# Nanobody against an archaeal SRP19 protein: interface notes

## The starting design and how it sat

The target was the 19 kDa protein of the signal recognition particle (SRP19) from a Thermoplasmata archaeon, possibly one domain of it. SRP19 is a component of the ribonucleoprotein particle that helps deliver newly made proteins to membranes.

Target sequence: MVGARDGYFILYPQYFDSRISRGEGRRVPREMAVKRPNAIDVFHAAQTAGFDPELDPDSHHPAFWFHKAGRVLISIDNVDGTKAGLIRVIARYMKK

The binder was a 117-residue nanobody.

Starting binder sequence: QVQLQESGGGLVQAGGSLRLSCAASGSTLSDFVVGWYRQAPGKQRELVAVIYEGLTFYADSVKGRFTISRDNAKNTVYLQMDSLRPEDTAVYYCNALHIYDPDAEYWGQGTQVTVSS

Computed backbone of the complex, before any changes:
């Protein structure tokens, strides 16, 4: 179970996927998104940005629960701000 | 073209404070991810803090002692450094990454911070 008790922001690769609509799970404008991102790509971007991410390869996005997409966890203790802001910063690092 | 000018470095005793400034010209910083990095002699450059809109992040080594902030009216990002330690001695660099343009990355020339015991 993920939530405030776990103390993490949870990032799914679908948030950054230029091939899907916002209704399908994209959380950044298409010009900030990348083609076919996976959890490892998100992990490396977060790591490059210095957020000390944790990779969870066995988890599924709620809207895509039947796909083994994985996810990235970032401790809320390391970030002061909104999840939306964090997602946009990580998206920028995915394009480096 | 964006130009970044750091200032505020210098020599300070351990336990002291400094405020670094990164002033931008040529474009507003509002669309940029702005970070402070530092590099000590013989070490790799490391991220210290990042700011984008209302989001901030700090490296574990400086959390609780350093505060990054932005003044949009002055187009300037600050790094307030409190409780300084000798291991904080480094050249500090300002970095700006445009949120939308993948080719738009800018670095300042750096400012020296030296913390003596």
């Amino acid at each position: 179970m993920v939530g405030a008790r776990d103390g993490y922001f949870i990032l799914y690769p679908q948030y950054f996927d230029s091939r899907i609509s916002r209704g399908e799970g994209r959380r950044v404008p298409r010009e900030m998104a990348v083609k076919r991102p996976n959890a490892i790509d998100v992990f490396h971007a977060a790591q490059t940005a210095g957020f000390d991410p944790e990779l969870d390869p066995d988890s599924h996005h709620p809207a895509f629960w039947f796909h083994k997409a994985g996810r990235v966890l970032i401790s809320i203790d390391n970030v002061d701000g909104t999840k939306a802001g964090l997602i946009r910063v990580i998206a920028r690092y995915m394009k480096k | 073209q964006v130009q970044l000018q750091e200032s505020g470095g210098g020599l300070v005793q351990a336990g002291g404070s400094l405020r670094l400034s990164c002033a931008a010209s040529g474009s507003t910083l509002s669309d940029f991810v702005v970070g402070w990095y530092r590099q000590a002699p013989g070490k790799q450059r490391e991220l210290v803090a990042v700011i984008y809109e209302g989001l901030t992040f700090y490296a574990d080594s400086v959390k609780g002692r350093f505060t990054i902030s932005r003044d949009n009216a002055k187009n300037t990002v600050y790094l307030q450094m409190d409780s300084l330690r000798p291991e904080d001695t480094a050249v500090y660099y300002c970095n700006a990454l445009h949120i939308y343009d993948p080719d738009a990355e800018y670095w300042g020339q750096g400012t020296q911070v030296t913390v003596s015991s």

The structures here are computed models, and every verdict on binding is likewise a calculation, drawn from how a structure prediction model rated the interface; nothing was measured.

In the starting model, CDR3 lay along two target helices. The binder's L97 packed against the target's R92 and Y93, I99 against M32 and R88, and Y100 against E31 and M32. The backbones of binder residues H98, D101 and P102 hydrogen-bonded to target R92, and binder E105 formed a salt bridge with target K96. CDR2 covered the neighboring loops. There, binder L55 packed on V79, G85 and L86, binder F57 on G50, F51 and N78, and the backbone of T56 paired with that of target D80. Between the two loops, binder Y52 rested on R88 and V89, and V33 of CDR1 also reached V89.

## CDR3 and CDR2 at the helix face

The A104P variant showed far poorer predicted binding, so the incumbent was kept. A104 sat late in CDR3 and made only slight contact with target R92, so little direct contact was at stake. Proline restricts the backbone, and a stiffened CDR3 is a plausible reason. The model gave no trustworthy placement for P104.

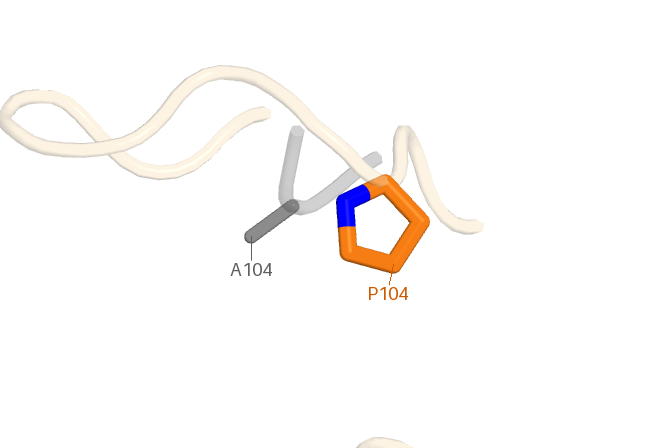
A104P in close-up, laid onto the earlier design's pose, with the old side chain gray and the new one orange; no target residue, which would be blue, is close enough to be drawn. In every panel, a dashed line is a polar contact in that particular model; the text follows the consensus of the predictions, so the two can differ.

Once Y52E was introduced, the modelled interaction between binder and target weakened greatly, and Y52 stayed. This CDR2 tyrosine had packed on target R88 and V89. Glutamate could in principle attract the arginine, but it has no aromatic ring to cover the valine, which may be why it fared badly. The variant's own contacts could not be read with confidence.

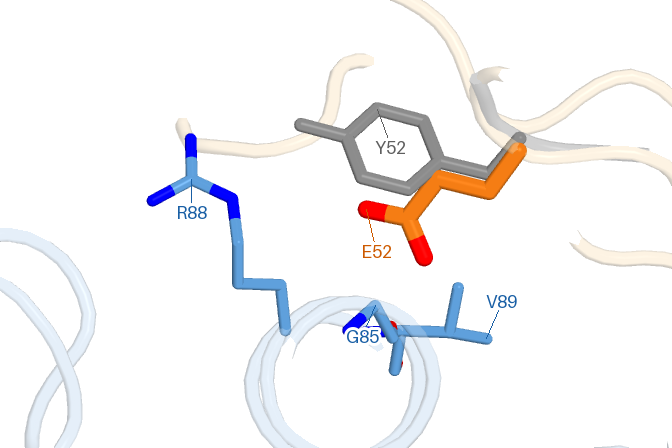
Y52E in close-up, laid onto the earlier design's pose, with target residues G85, R88 and V89.

The next variant combined Y52H, L97I, Y100W and A104V, and was expected to bind the target less avidly than the incumbent, which was retained. In the incumbent, Y52 covered R88 and V89, L97 packed on R92 and Y93, Y100 packed on E31 and M32, and A104 only grazed R92. All four substitutions changed side-chain size or shape along this face, but the model settled on no reliable pose, and the loss cannot be assigned to any one of them.

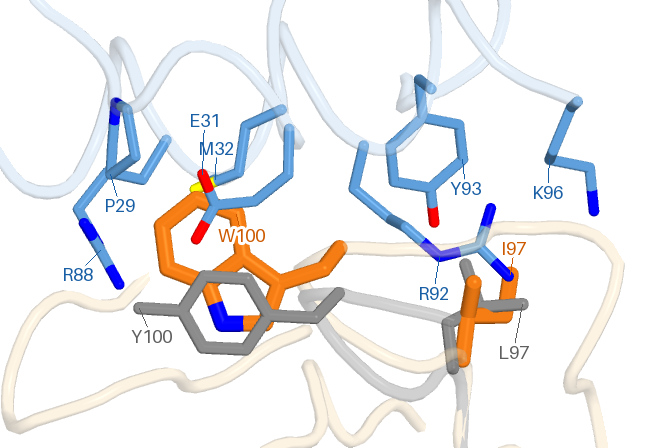
Y100W and L97I in close-up, laid onto the earlier design's pose, with target residues including E31, M32, R88, R92 and Y93.

I99Y was predicted to disfavor complex formation, and the incumbent kept its isoleucine. I99, in the middle of CDR3, had packed on target M32 and R88. Tyrosine is larger and carries a polar hydroxyl, so it may have suited the space beside the methionine less well. Its new contacts were not resolved confidently.

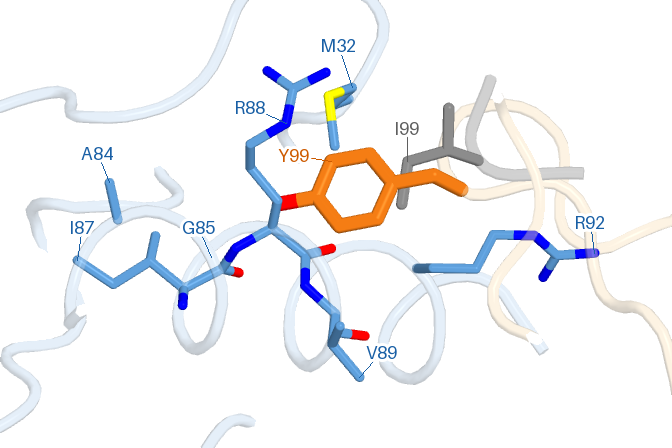
I99Y in close-up, laid onto the earlier design's pose, with target residues including M32, R88, V89 and R92.

The L97W variant showed poorer predicted binding and was not carried forward. L97 had packed on target R92 and Y93 near the start of CDR3. Tryptophan is also hydrophobic, so lost greasiness is an unlikely cause; its much greater bulk is a likelier one. No dependable pose was available to check this.

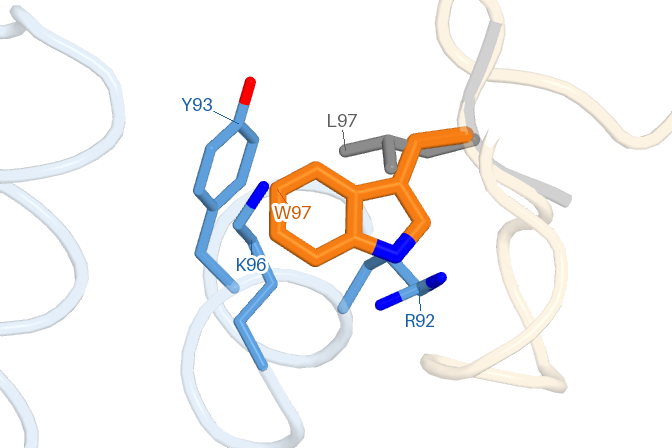
L97W in close-up, laid onto the earlier design's pose, with target residues R92, Y93 and K96.

Once G54K, T56K, L97N and H98E were introduced together, the interaction was computed to weaken greatly, and none was kept. G54 had lightly touched target D80 and G81, T56 had paired backbone to backbone with D80, L97 had packed on R92 and Y93, and H98 had hydrogen-bonded to R92 through its backbone. Replacing L97 with a polar side chain may have cost packing, but four simultaneous changes and an uncertain pose leave the cause open.

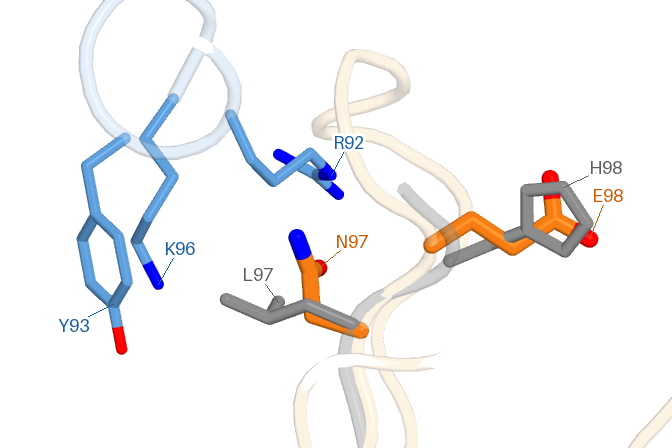
L97N and H98E in close-up, laid onto the earlier design's pose, with target residues R92, Y93 and K96.

## The N78 loop and the R88–V89 face

The Y58K variant was predicted to bind the target more avidly than the incumbent, and K58 was carried forward. Y58, at the end of CDR2, had made only slight contact with target N78. In the new model, the backbone of K58 hydrogen-bonded to N78, both to its backbone and to its side chain. These bonds come from the binder's backbone, so they do not show what the lysine side chain itself contributed.

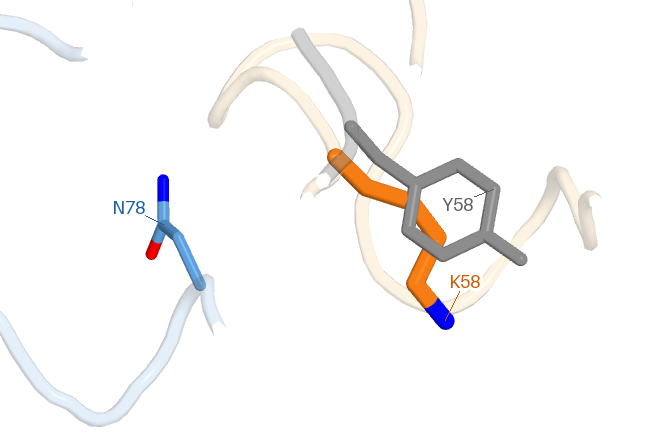
Y58K in close-up, with target residue N78.

Y52R was predicted to disfavor complex formation strongly, so the incumbent still carried Y52. The tyrosine's contacts were with target R88 and V89. Arginine gives up the aromatic ring and places a second positive charge near R88, and either could have hurt. The variant's placement was too uncertain to tell them apart.

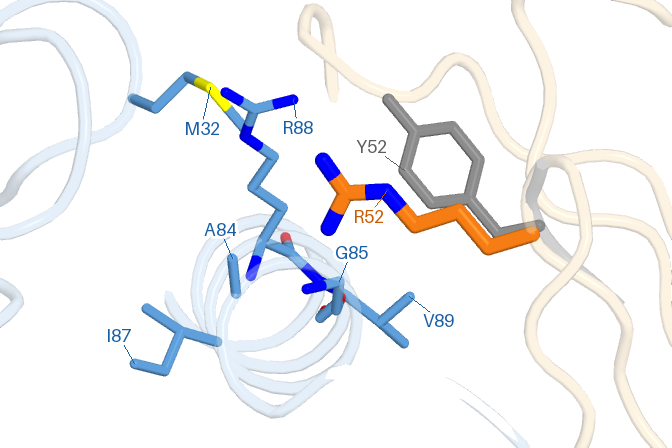
Y52R in close-up, laid onto the earlier design's pose, with target residues including M32, G85, R88 and V89.

The V33T variant showed far poorer predicted binding and was dropped. V33, in CDR1, had packed on target V89. Threonine is close to valine in size but adds a hydroxyl, so the likely penalty was polarity beside a hydrophobic neighbor. So large a drop from so small a change is not fully explained by that one contact, and the model offered no firm pose.

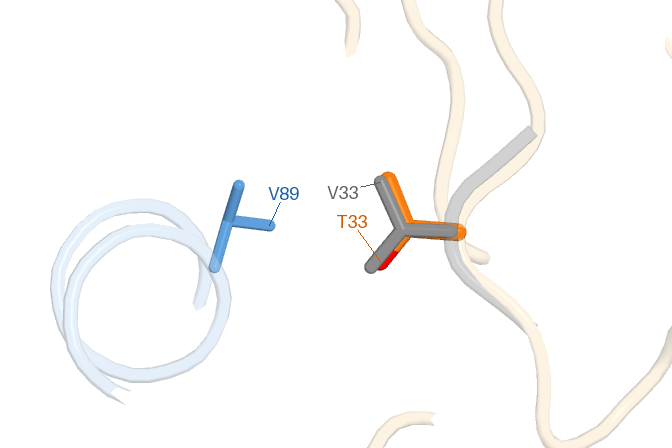
V33T in close-up, laid onto the earlier design's pose, with target residue V89.

Once I99D was introduced, the modelled interaction weakened greatly, and I99 remained. The isoleucine had packed on target M32 and R88. Aspartate might have attracted the arginine, but it is small and charged, and probably could not replace the hydrophobic packing on M32. Its contacts could not be assigned reliably.

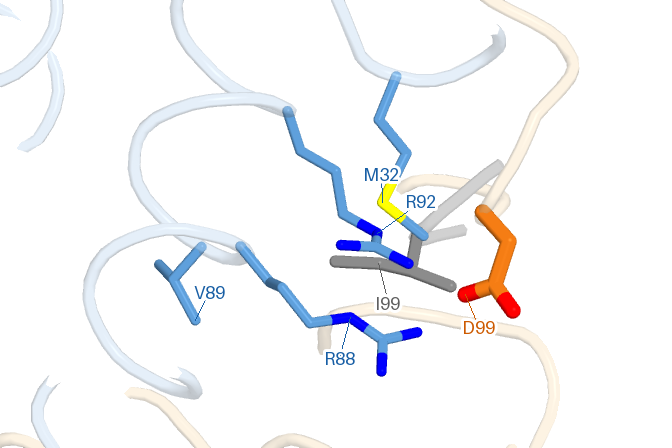
I99D in close-up, with target residues M32, R88, V89 and R92.

## The CDR2 tip and the D77–T82 loop

The variant carrying L55E, T56Q, F57D and L97P was expected to bind the target far less avidly than the incumbent, which stood. In the incumbent, L55 packed on V79, G85 and L86, F57 on G50, F51 and N78, and L97 on R92 and Y93, while T56 paired with D80 through its backbone. Putting acidic groups in place of two hydrophobic side chains probably stripped packing from the CDR2 tip. Still, the four effects cannot be separated, and the pose was not reliable.

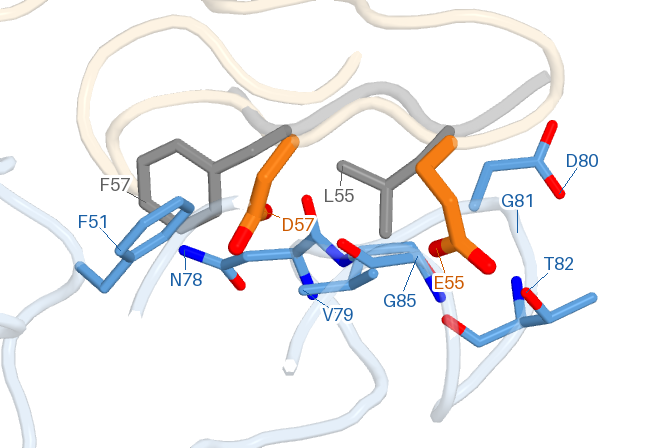
L55E and F57D in close-up, laid onto the earlier design's pose, with target residues including F51, N78, V79, D80 and G85.

Y52E, G54T, T56H and L97W, made together, were predicted to disfavor complex formation strongly, and the incumbent was unchanged. They replaced the tyrosine over R88 and V89, the glycine grazing D80 and G81, the threonine whose backbone paired with D80, and the leucine against R92 and Y93. Y52E and L97W had each been unfavorable alone, which is consistent with this result. The parts played by G54T and T56H remain unknown, as does the variant's true arrangement.

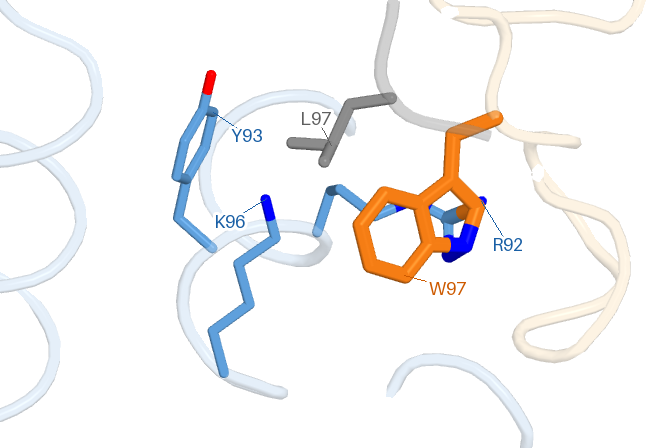
L97W in close-up, with target residues R92, Y93 and K96.

The variant with Y52F, L55Q, T56N and D101Y showed far poorer predicted binding, and none of the four was adopted. Y52F kept the aromatic ring, whereas L55Q put a polar group where leucine had packed on V79, G85 and L86. That loss of hydrophobic character is a reasonable suspect, though not an isolated one. T56 and D101 had both bonded to the target through their backbones, to D80 and R92 respectively, and no confident model showed whether those bonds survived.

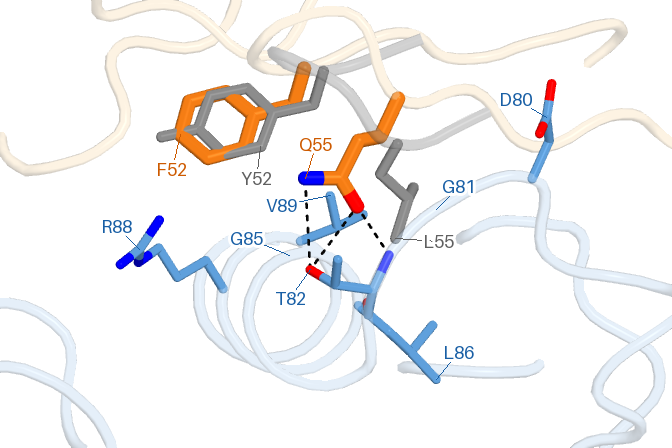
L55Q and Y52F in close-up, with target residues including D80, G85, L86, R88 and V89.

Once K58L was introduced, the interaction was predicted to weaken, and K58 was retained. The backbone hydrogen bonds to target N78 disappeared from the model, leaving only slight contact, much as with the original tyrosine. Leucine lacks lysine's charge and polarity, which may suit this edge of the interface less well.

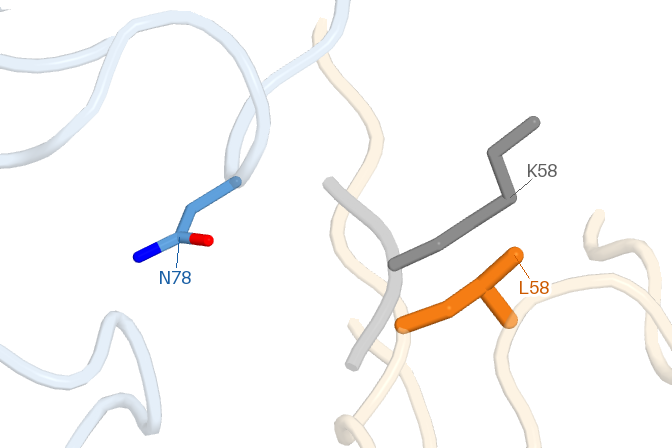
K58L in close-up, with target residue N78.

## From the G50–F51 loop to V89

The V50F variant was predicted to bind the target far more avidly than the incumbent, and F50 was carried forward. V50, at the start of CDR2, had no steady contact with the target; F50 packed on target F51 and V89. Its larger aromatic side chain probably filled space that valine had left open. Nearby, L55 gained packing on G81 and V89, and K63 on N78. In exchange, V33 lost its packing on V89, L47 its packing on G50, and Y37 its hydrogen bond to Y93.

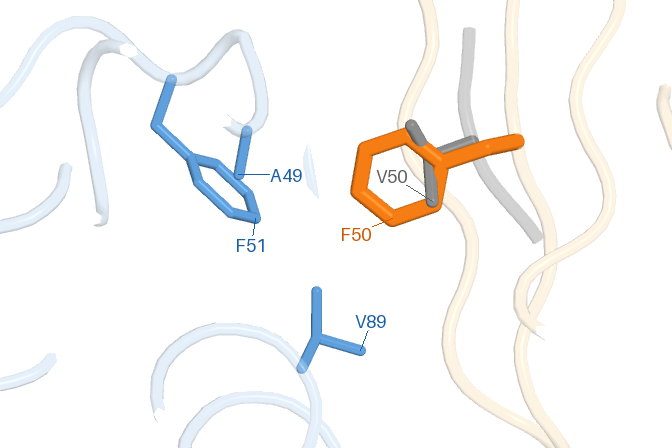
V50F in close-up, with target residues A49, F51 and V89.

L55F was predicted to leave complex formation about unaffected, so the incumbent kept L55 for the time being. The leucine had packed on target V79, G81, L86 and V89. Phenylalanine gave up V89 but reached F51 and G85, and binder F57 gained contact with V79. Both side chains are hydrophobic, and the exchanged contacts may roughly have balanced.

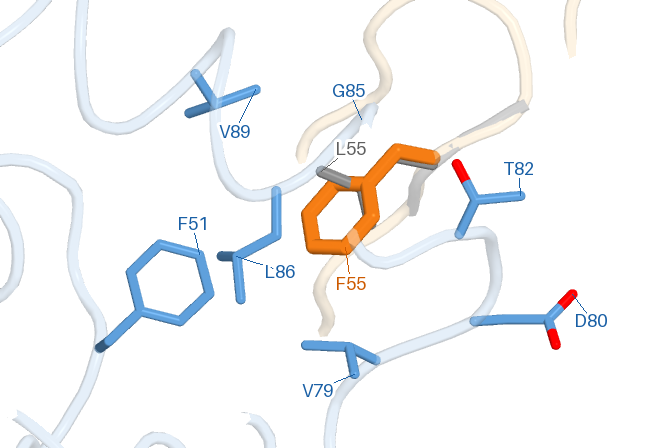
L55F in close-up, with target residues including F51, V79, G85, L86 and V89.

The variant combining S30T, V33I, L55F and Y100L showed better predicted binding, and all four substitutions were carried forward. I33 packed on target V89 and R92, where V33 had only lightly touched V89. F55 made the same contacts as when tested alone. L100 packed on E31 and M32, although Y100's hydrogen bond to R88 was lost. T30, like S30, had no steady contact. Since L55F alone had changed little, the gain probably came from the other substitutions or from the combination; the larger hydrophobic side chain at position 33 is one candidate.

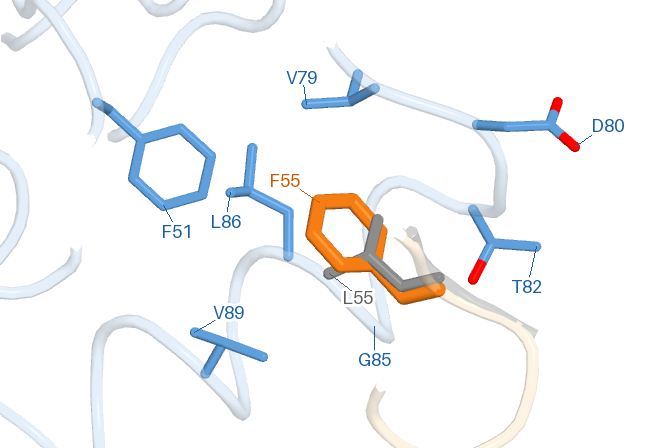
L55F in close-up, with target residues including F51, V79, G85, L86 and V89.

Once F55Y was introduced, the modelled interaction weakened greatly, and F55 stayed. Y55 still packed on target V79, G81, G85 and L86 and gained V89, but lost F51. Elsewhere, F57 lost V79 and K63 lost N78, while L47 regained G50 and the backbone of D101 bonded to R92. The added hydroxyl may sit poorly in this hydrophobic patch, but the contacts alone do not account for so large a drop.

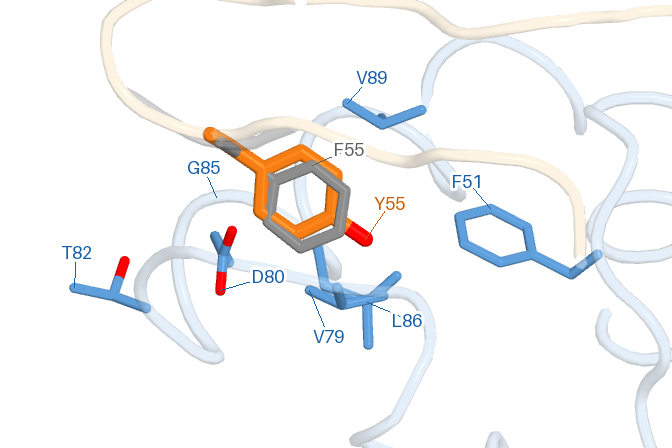
F55Y in close-up, with target residues including F51, V79, G85, L86 and V89.

## The final design

The best design overall carried S30T, V33I, V50F, L55F, Y58K and Y100L, and was predicted to bind far better than the starting nanobody.

Final binder sequence: QVQLQESGGGLVQAGGSLRLSCAASGSTLTDFIVGWYRQAPGKQRELVAFIYEGFTFKADSVKGRFTISRDNAKNTVYLQMDSLRPEDTAVYYCNALHILDPDAEYWGQGTQVTVSS

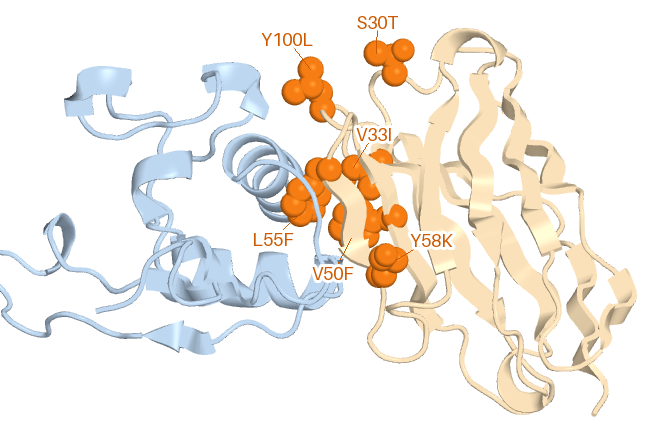
The whole final complex, with the target in pale blue, the binder in pale orange, and the side chains that differ from the start as orange spheres.

## What this target wants from a binder

The predictions favor a hydrophobic center around target V89, F51 and L86. At binder position 50, phenylalanine was strongly preferred to valine, the clearest single gain. Position 33 calls for an aliphatic side chain: threonine was strongly disfavored, while isoleucine appeared in a successful combination that did not isolate its effect. At position 55, leucine and phenylalanine scored about alike, but tyrosine was much worse, so the advice is to keep it hydrophobic and avoid a hydroxyl. Glutamate and glutamine there appeared only in unsuccessful combinations.

Position 52 is best left as tyrosine over target R88 and V89. Glutamate and arginine both failed badly alone, so charge of either sign is a poor replacement; histidine and phenylalanine were tried only alongside other changes.

In CDR3, the predictions favor isoleucine at 99, near target M32, over tyrosine and especially aspartate. They also favor leucine at 97, against R92 and Y93, over the bulkier tryptophan. Position 100 accepted leucine within a successful combination, but its own effect is unknown. Proline at 104 is best avoided.

At the edge of CDR2, lysine at 58 was preferred to both tyrosine and leucine, and its backbone bonds to target N78 accompanied the gain. The backbones of T56 and H98 also bond to the target, at D80 and R92. Substitutions at both positions were tested only in unsuccessful combinations, so leaving them alone is a cautious choice rather than a demonstrated need.